# Editing a three-residue-deep problem: a minibinder against a YbjN domain-containing protein

The target is a YbjN domain-containing protein, and the binder is a 63-residue minibinder. All structures and outcomes here are computed, not measured, so read every effect on binding as a prediction.

Target sequence: MTDVDDTTENTAAPSGDGLTALTAQLDRMGVEHKTAEQSAIVVLPGTRKLKTVCLLTPAPDSLRVEAFVCRNPEENHAGVHEWLLQRNRRLFGIAYTVDAQGDIYLVGQLPPALSDEDLDRVLGQVLEASDGDFNKILERGFSTSIKREWEWRVDRGESLANLEQFRHLADES

Starting binder: MSNKSERKALRKYLKEYLEKFKKQGKLSYLMAPSAEKMEKLPDEVAEVWIDELLEDFEEEEEE

Structure prediction before any mutation:
């Protein structure tokens, strides 16, 4: 721990300095968060996708926003991807992306030190998109699994309440 | 802060939970990264996911 050059400590932590400013900004805005080594972690509650975990990672010349939305679709990859690309046309500061495993994320690479209004708008966009689009992604990319789960619950007499938005898929048999 | 061994055990437990959800036909496992991906996340991020998912799982079982 003491093997590093102590005289450069003031210059060695751009992420630490940026993170301190970011967490102070989140505190002023009343946004609850937790801290990792290089990122602030904001949990955004939704109704369809119950939780969206949003990472804010400051760097000297940028602020990276990243939120996991959904696992790699099981089917209809081209249809899902086309839908996401079309949806991107109406997003503020972020876009749907897929990672190397095909998992779907919302990502933004933004200027550093956003105003409170712009940061709030970005977080709102993350929540509205992630939560609002979740079922649309599921019905396009997981329709077979949704139909199977619906049939399984009917056979067992279990609640269909959290699947009601997918009733049209079950009726297509 | 939990040690590395406790963190590995908790991540393994979460993996078993998500697999249980998938076998039961619950789609909520889709809203979270795989356990394998969580193993590669910074520990603090993975702990947030674990905490949020365990809270949701406990609520679903009570219903």
């Amino acid at each position: 721990m003491t093997d590093v050059d102590d005289t450069t400590e003031n210059t060695a932590a751009p992420s630490g300095d940026g993170l301190t400013a970011l967490t102070a900004q989140l505190d002023r805005m009343g946004v609850e968060h937790k801290t990792a080594e290089q990122s602030a972690i904001v949990v955004l509650p939704g109704t369809r996708k119950l939780k969206t975990v949003c990472l804010l990672t400051p760097a000297p010349d940028s602020l990276r926003v990243e939120a996991f939305v959904c696992r790699n679709p099981e089917e209809n990859h081209a249809g899902v991807h086309e839908w996401l690309l079309q949806r991107n046309r109406r997003l503020f500061g972020i876009a749907y992306t897929v990672d190397a495993q095909g998992d779907i994320y919302l990502v933004g690479q933004l200027p550093p030190a956003l105003s409170d209004e712009d940061l709030d708008r970005v977080l709102g966009q993350v929540l509205e998109a992630s939560d609002g689009d979740f079922n649309k992604i599921l019905e396009r990319g997981f329709s077979t699994s949704i139909k199977r789960e619906w049939e399984w619950r009917v056979d067992r007499g279990e609640s269909l309440a959290n699947l009601e938005q997918f009733r049209h898929l079950a009726d297509e048999s | 802060m939990s040690n590395k061994s406790e963190r590995k055990a908790l991540r393994k437990y979460l993996k078993e939970y998500l697999e249980k959800f998938k076998k039961q036909g619950k789609l909520s496992y889709l809203m979270a990264p795989s356990a394998e991906k969580m193993e590669k996340l910074p520990d603090e991020v993975a702990e947030v996911w674990i905490d949020e998912l365990l809270e949701d799982f406990e609520e679903e079982e009570e219903e």

The target's site mixes greasy and charged ground. Strand residues I41, V43, V53, L55 and F68 form one hydrophobic stretch, and helix residues F134, L138, F142 and I146 form another. Around them sit the positive K49, K51 and R71 and the negative E74, D99 and D103.

The binder meets this with three regions. Helix 2 and the loop after it (L27 to P33) lie against R71 and the target's helices. K37, on helix 3, forms salt bridges with D99 and D103. Helix 4 sets V45, V48 and W49 on the strands, while E52, E55 and D56 all pair with K51.

Each candidate below changes two residues of the template, the best design so far.

## D56I/E63Q

If D56I/E63Q is tested, it should come out ahead of the template, so the predictions make it the new template. On helix 4, D56 gives up its salt bridge with the target's K51, and I56 packs on K49 and L50 instead. E63, at the binder's tail, has no steady contact before or after. A plausible reading is that a greasy side chain gains more from L50 than a third acid gains from K51.

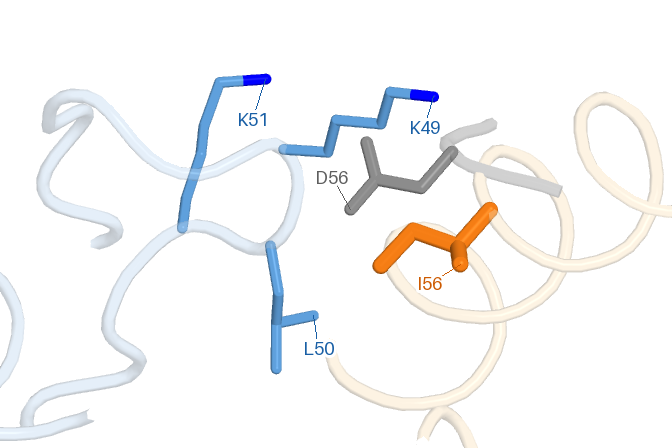
D56I, with the old side chain in gray, the new one in orange and the target's K49, L50 and K51 in blue. The close-ups each come from a single predicted structure, whose polar contacts are dashed; some don't hold up in repeat predictions, and the text doesn't count them.

## A35P/E52M

What A35P/E52M does to predicted binding is leave it about as it was, and the template stays. At the start of helix 3, A35 has no steady contact, and P35 only grazes the target's R71. On helix 4, M52 keeps E52's packing on K51 and adds V53, but the neighboring I56 loses L50. The gain and the loss may roughly cancel.

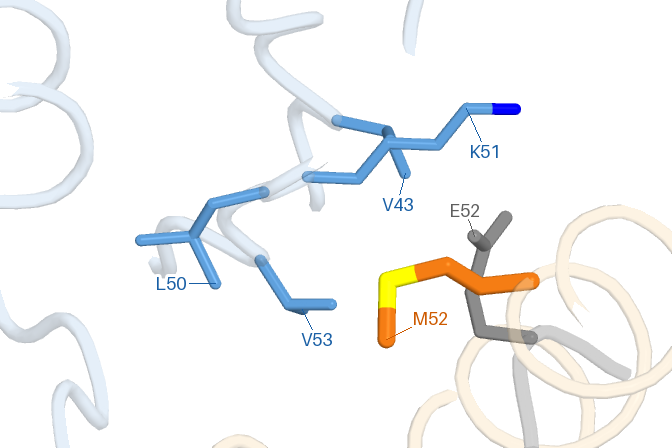
E52M, with the target's V43, L50, K51 and V53.

## L53K/E59R

After L53K/E59R, the predicted affinity for the target is lower, and the template is kept. Both mutations are on helix 4. L53 lightly touches L50, whereas K53 brings a positive charge close to the target's R71. E59 has a salt bridge with K49, which R59 loses, keeping only a glancing contact. I56 also comes away from L50. Added positive charge beside a positive surface probably explains the drop, though the two mutations can't be separated.

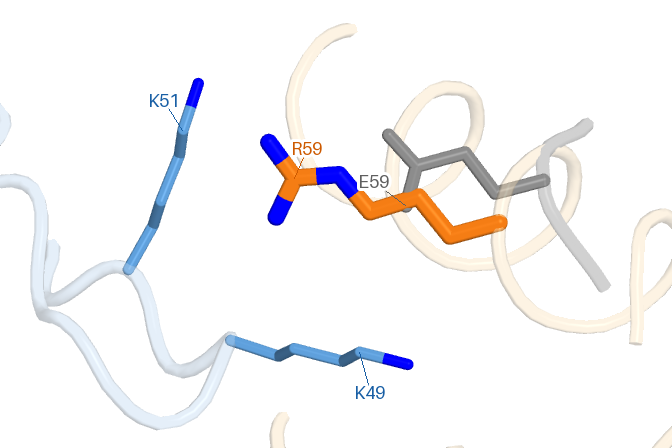
E59R, with the old binder laid onto the new pose, near the target's K49 and K51.

## P33V/V45W

Introducing P33V/V45W is predicted to lower binding to the target by a wide margin, so the template stands. In the template, the loop residue P33 packs on F68 and its backbone hydrogen-bonds to R71, while V45 on helix 4 packs on I41 and L55. With both changed, the model no longer settles on a trustworthy placement, so there are no new contacts to interpret. Tryptophan is much bulkier than valine and may not fit at 45, but P33V could share the blame.

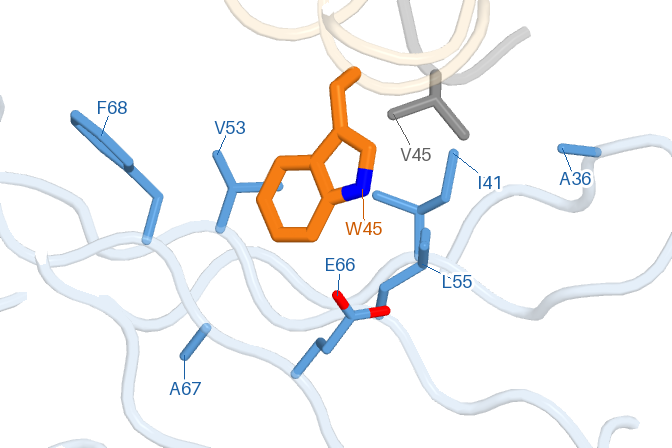
V45W, with the target's A36, I41, V53, L55, E66, A67 and F68.

## M31Q/E52M

If M31Q/E52M is tested, it should come out ahead of the template, and this predicted gain makes it the new template. At the end of helix 2, Q31 holds the same packing on L50 and F134 that M31 had. M52 packs on L50 as well as K51. Nearby, L30 gains F134 and L53 gains L50. The fuller packing around L50 may account for the improvement, but the pair doesn't show which mutation matters more.

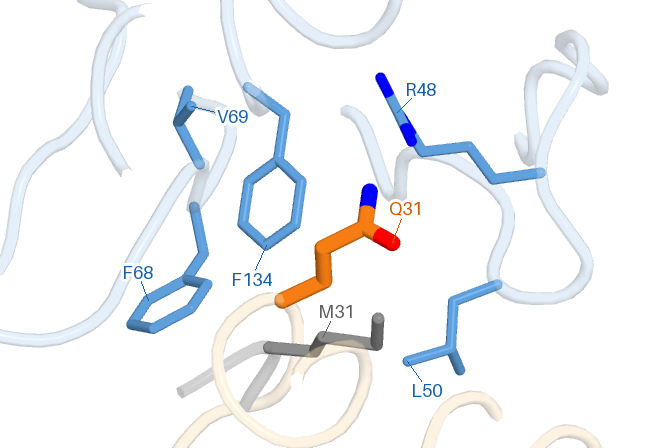
M31Q, with the target's R48, L50, F68, V69 and F134.

## Q24G/K37L

What Q24G/K37L does to binding, as modelled, is weaken it severely, and the template is unchanged. K37 on helix 3 has salt bridges with D99 and D103, and L37 merely brushes D103 and Y105. Q24, at the end of helix 1, makes only light contact with the target in either form. L27 also loses L138, and L30 loses F134. Leucine can't answer the charge of two aspartates, which is the likeliest cause, though Q24G may contribute.

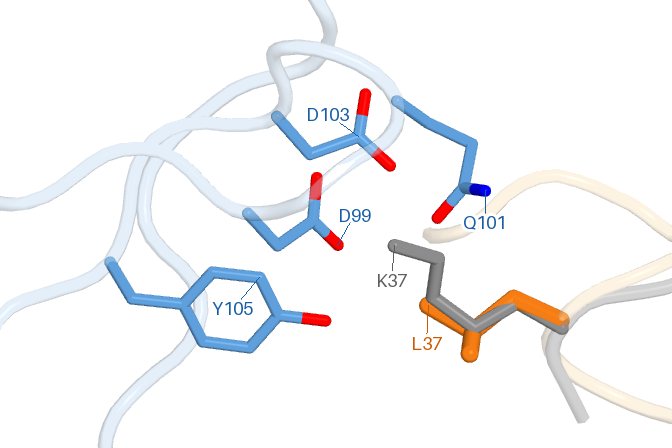
K37L, with the target's D99, Q101, D103 and Y105.

## L18A/W49F

After L18A/W49F, the predicted affinity for the target is higher, and the candidate becomes the template. On helix 4, F49 keeps W49's packing on V53 and F68 with a smaller ring. On helix 1, residue 18 only skims R71 in either form. K22 gains a salt bridge with E74, and E55 gains one with K51, while L30 loses L138 and both M52 and L53 lose L50. The new charge pairs may outweigh the lost packing, but neither mutation can be credited alone.

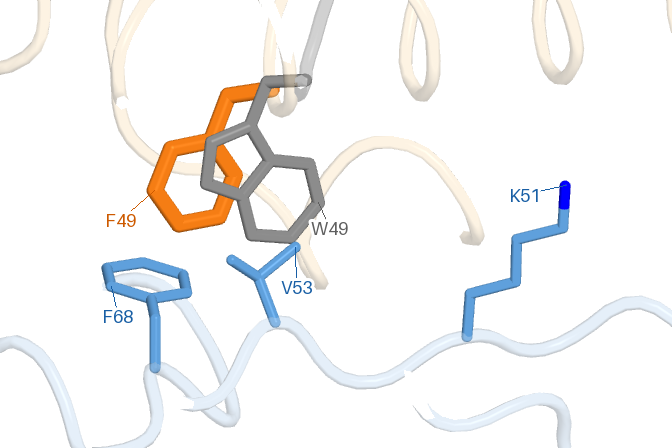
W49F, with the target's K51, V53 and F68.

## K26H/Q31E

Introducing K26H/Q31E is expected to lower binding to the target, so the template remains. In the loop before helix 2, H26 picks up a hydrogen bond and packing with the target's N162, where K26 had only grazed R153. E31 still packs on L50 and F134, but it loses the hydrogen bond that Q31's side chain makes to the backbone of K51. That loss probably costs more than H26 brings in.

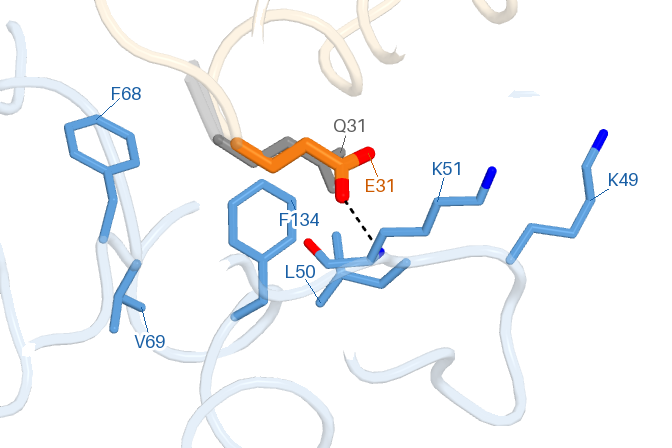
Q31E, with the target's K49, L50, K51, F68, V69 and F134.

## L30V/M52R

If L30V/M52R is tested, it should come out behind the template, which the predictions therefore retain. V30, on helix 2, keeps all of L30's contacts: backbone hydrogen bonds with R71 and packing on R71, F134 and F142. R52 gains a hydrogen bond to the backbone of K49 but puts its positive charge close to K51. Elsewhere, K22 loses E74, K37 loses D103 and P33 loses its backbone hydrogen bond to R71. Repulsion between R52 and K51 is a likely contributor.

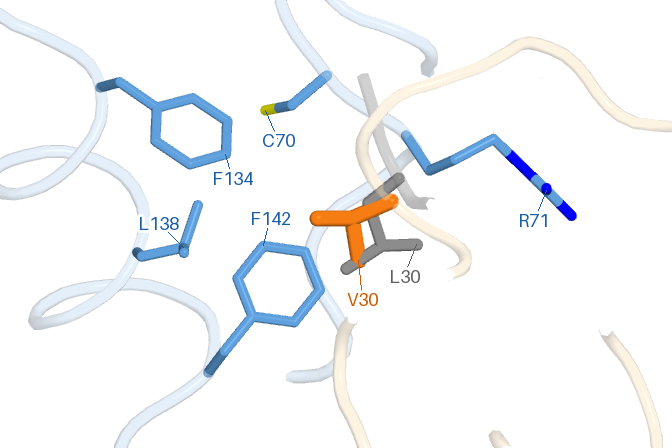
L30V, with the target's C70, R71, F134, L138 and F142.

## Q24K/K37R

What Q24K/K37R does to predicted binding is leave it about the same, and the template is not replaced. R37 keeps the salt bridges with D99 and D103 and the hydrogen bond to Y105, and it also packs on Q101. At 24, the lysine's backbone gains a hydrogen bond to R153. Arginine carries the same positive charge as lysine, which probably explains why it is tolerated opposite the two aspartates.

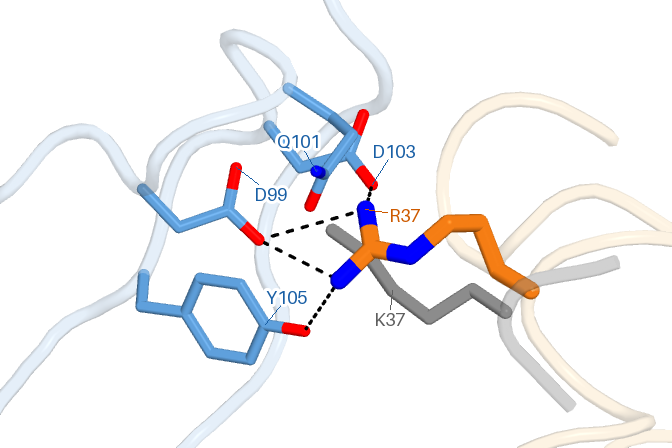
K37R, with the target's D99, Q101, D103 and Y105.

## A35P/E36K

After A35P/E36K, the predicted affinity for the target is about the same, and the template carries on. Both residues are at the start of helix 3, at the margin of the interface. P35 only grazes R71, and residue 36 has no steady contact as glutamate or lysine. K37 loses its hydrogen bond to Y105 but keeps its salt bridges. With so little contact at either position, a small effect is unsurprising.

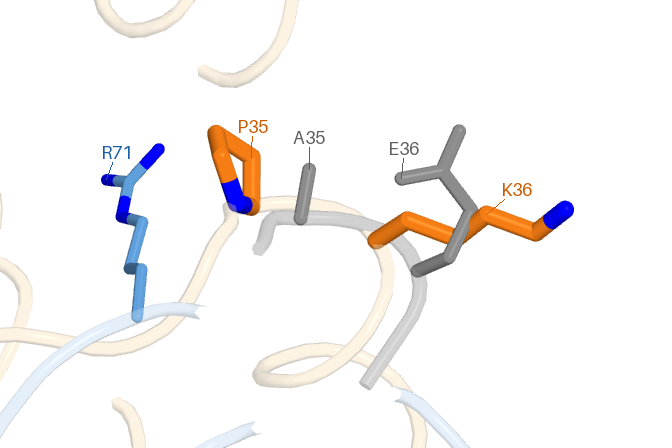
A35P and E36K, with the target's R71.

## L30Y/A32V

Introducing L30Y/A32V is predicted to lower binding to the target sharply, so the template holds. Y30 keeps the backbone hydrogen bonds with R71 and adds hydrogen bonds to E74 and S145, but it loses its packing on F134. V32, in the loop, keeps its backbone hydrogen bond to R71. K22 loses its salt bridge with E74, and K26 comes close to the like-charged R153. A larger, more polar side chain probably suits the greasy spot at 30 poorly, though A32V may also do harm.

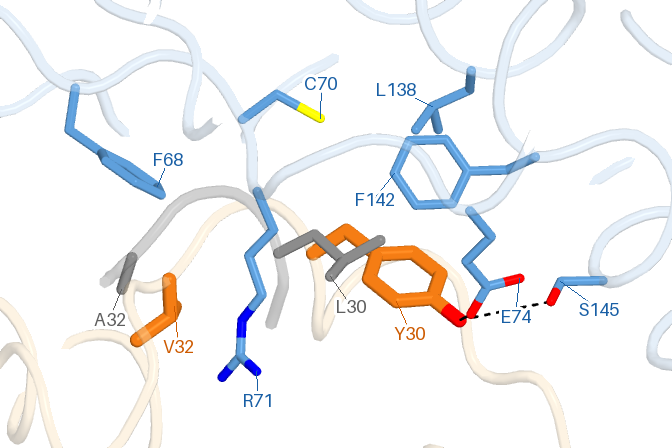
L30Y and A32V, with the target's F68, C70, R71, E74, L138, F142 and S145.

## Q24W/V48T

If Q24W/V48T is tested, it should come out far behind the template, which stays in place on that prediction. On helix 4, T48 packs on I41 and V53 just as V48 does. W24 lightly touches E149 and R153. D51 gains a salt bridge with K34, while K22 loses the one with E74. Threonine sets a polar group against two greasy residues, which may hurt, but the contacts alone don't account for so large a drop.

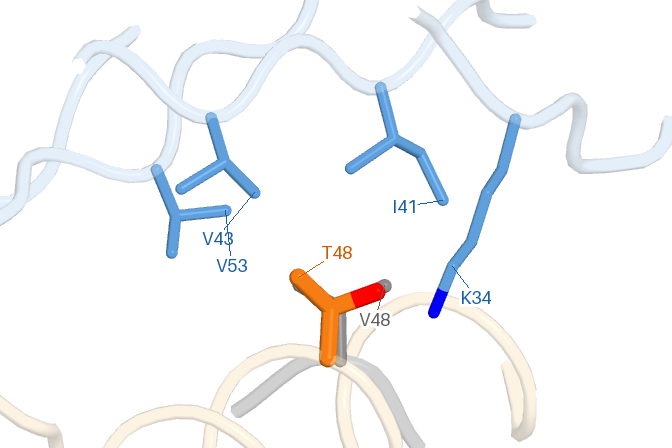
V48T, with the target's K34, I41, V43 and V53.

## L30I/Q31F

What L30I/Q31F does to binding, by the model's account, is weaken it greatly, and the template is kept. I30 retains L30's contacts and adds packing on C70 and L138. F31 still packs on F134 but loses both L50 and the side-chain hydrogen bond to the backbone of K51. A32 and P33 lose their backbone hydrogen bonds to R71, and K22 loses E74. Phenylalanine has no polar group to replace glutamine's hydrogen bond, a likely part of the cost.

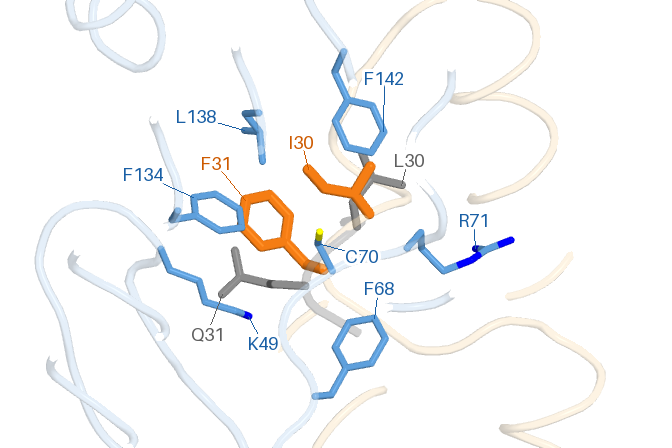
L30I and Q31F, with the target's K49, F68, C70, R71, F134, L138 and F142.

## P42V/E59Q

After P42V/E59Q, the predicted affinity for the target is much lower, and the template is unchanged. P42, in the loop before helix 4, grazes A36, and V42 has no steady contact. E59 packs on K49, and Q59 doesn't. The whole binder also shifts in its pose: Y29 loses its packing on R71, and L30 loses its backbone hydrogen bonds there. The contacts don't show which mutation causes the shift.

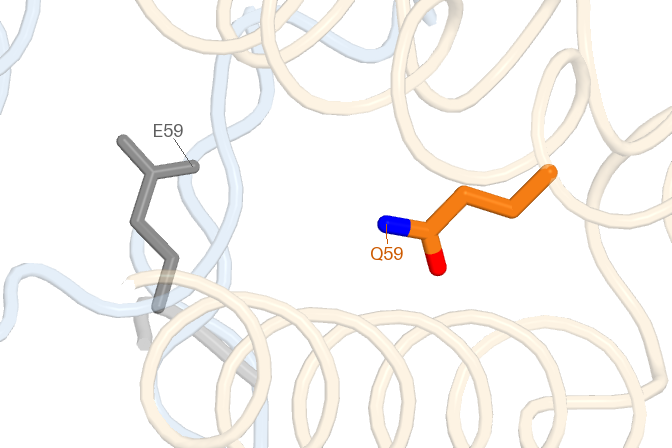
E59Q, with the old binder laid onto the new pose and no target residue close enough to be drawn.

## S28A/A32L

Introducing S28A/A32L is expected to lower binding to the target by a large amount, so the template stays. A32's backbone hydrogen-bonds to R71. L32 loses that bond and has only slight contact with F68 and R71. S28, on helix 2, touches F134 lightly, and A28 not at all. F49 also loses F68. The bulkier leucine may disturb the close fit of the loop, though S28A isn't ruled out.

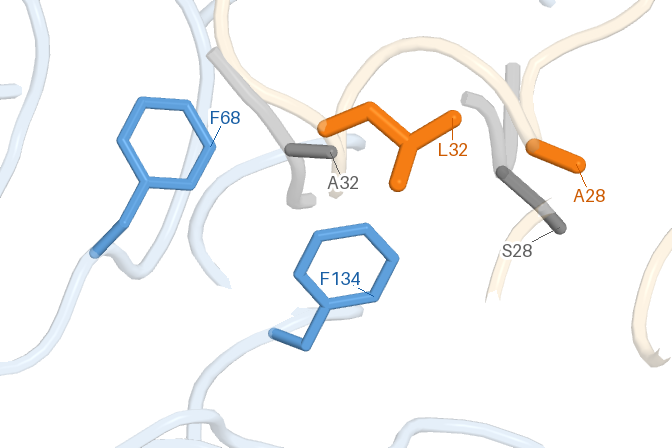
A32L and S28A, with the target's F68 and F134.

## Q24K/L30T

If Q24K/L30T is tested, it should come out behind the template, which the predictions again favor. T30 keeps the backbone hydrogen bonds with R71 and packs on L138 and F142, but it loses its packing on R71 and F134. K24 barely reaches E149, as Q24 did. K22 loses E74, K37 loses D103 and P33 loses its backbone bond to R71. Threonine is smaller and more polar than leucine, which probably weakens the greasy contact. Q24K was also harmless beside K37R, which points the same way without proving it.

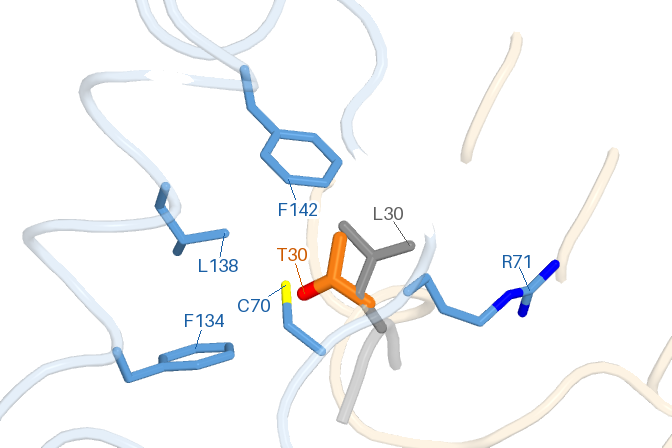
L30T, with the target's C70, R71, F134, L138 and F142.

## P33F/V48I

What P33F/V48I does to predicted binding is weaken it heavily, and the template is retained. F33 packs on F68 and Y105 but loses P33's backbone hydrogen bond to R71. I48 keeps I41 and reaches K34, but gives up V53. L30 loses its packing on R71, and K22 loses E74. Both new side chains are larger than the old ones, and the site may have little room for them.

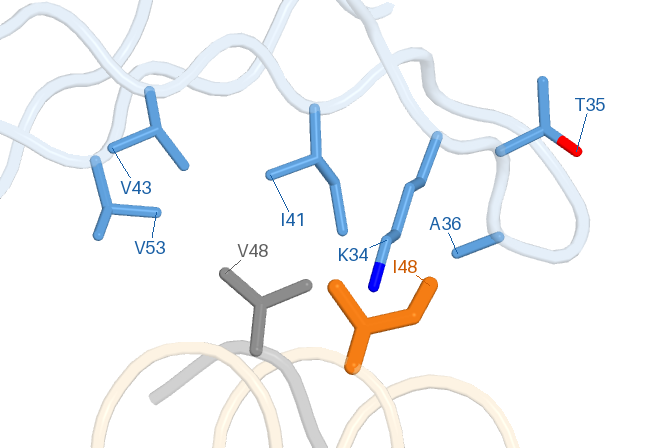
V48I, with the target's K34, T35, A36, I41, V43 and V53.

## L30Q/E55P

After L30Q/E55P, the predicted affinity for the target is lower, and the template is still not displaced. Q30 keeps L30's contacts and adds L138. P55 loses the salt bridge that E55 has with K51. K22 swaps its pairing with E74 for an unfavorable closeness to R71, and K37 loses D99. Losing a negative charge beside K51 is a likely cost, and proline also tends to disrupt a helix such as helix 4.

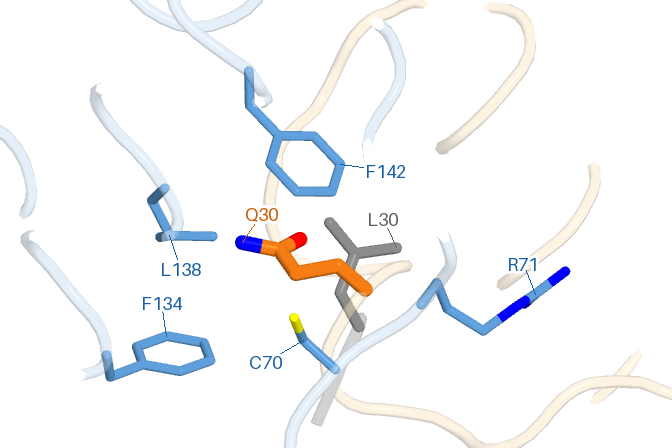
L30Q, with the target's C70, R71, F134, L138 and F142.

## The best design

The overall best is the template set by L18A/W49F. It differs from the starting binder by L18A, M31Q, W49F, E52M, D56I and E63Q, and it is predicted to bind far better.

Final binder: MSNKSERKALRKYLKEYAEKFKKQGKLSYLQAPSAEKMEKLPDEVAEVFIDMLLEIFEEEEEQ

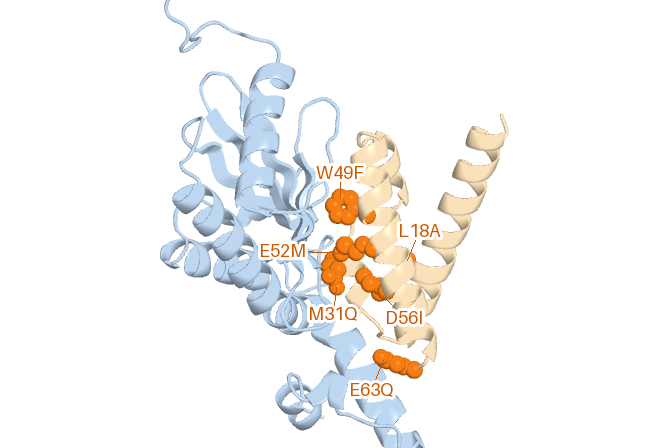
The whole final complex, with the target in pale blue, the binder in pale orange and the side chains that differ from the start as orange spheres.

## What this target wants from a binder

The predictions favor a greasy core with well-placed charges around it. On helix 4, V45 and V48 rest on I41, V53 and L55. Threonine and isoleucine at 48, and tryptophan at 45, all appeared in candidates that fell far behind, so compact valines look safest. At 49 an aromatic ring suits V53 and F68, and phenylalanine appeared in a predicted gain.

On helix 2, leucine is the best choice seen at 30. Valine, isoleucine, threonine, tyrosine and glutamine all came with losses, even where the listed contacts survived, though each had a partner mutation. Position 31 favors glutamine, which packs on L50 and F134 and also hydrogen-bonds to the backbone of K51. In the loop, A32 and P33 are best left alone, since every replacement tried there came with a large predicted drop.

Charge should mirror the target. Position 37 needs a positive side chain facing D99 and D103, and lysine and arginine serve about equally. Near K49, K51 and R71, the predictions favor acids at 55 and 59 and disfavor added positive charge at 52 and 53. Not every contact there has to be charged, though: methionine at 52 and isoleucine at 56 both appear in the best design. Positions 35 and 36, at the edge, tolerate change but offer little to gain.

Most of these lessons come from paired mutations, so they are leads to test one at a time, not settled rules.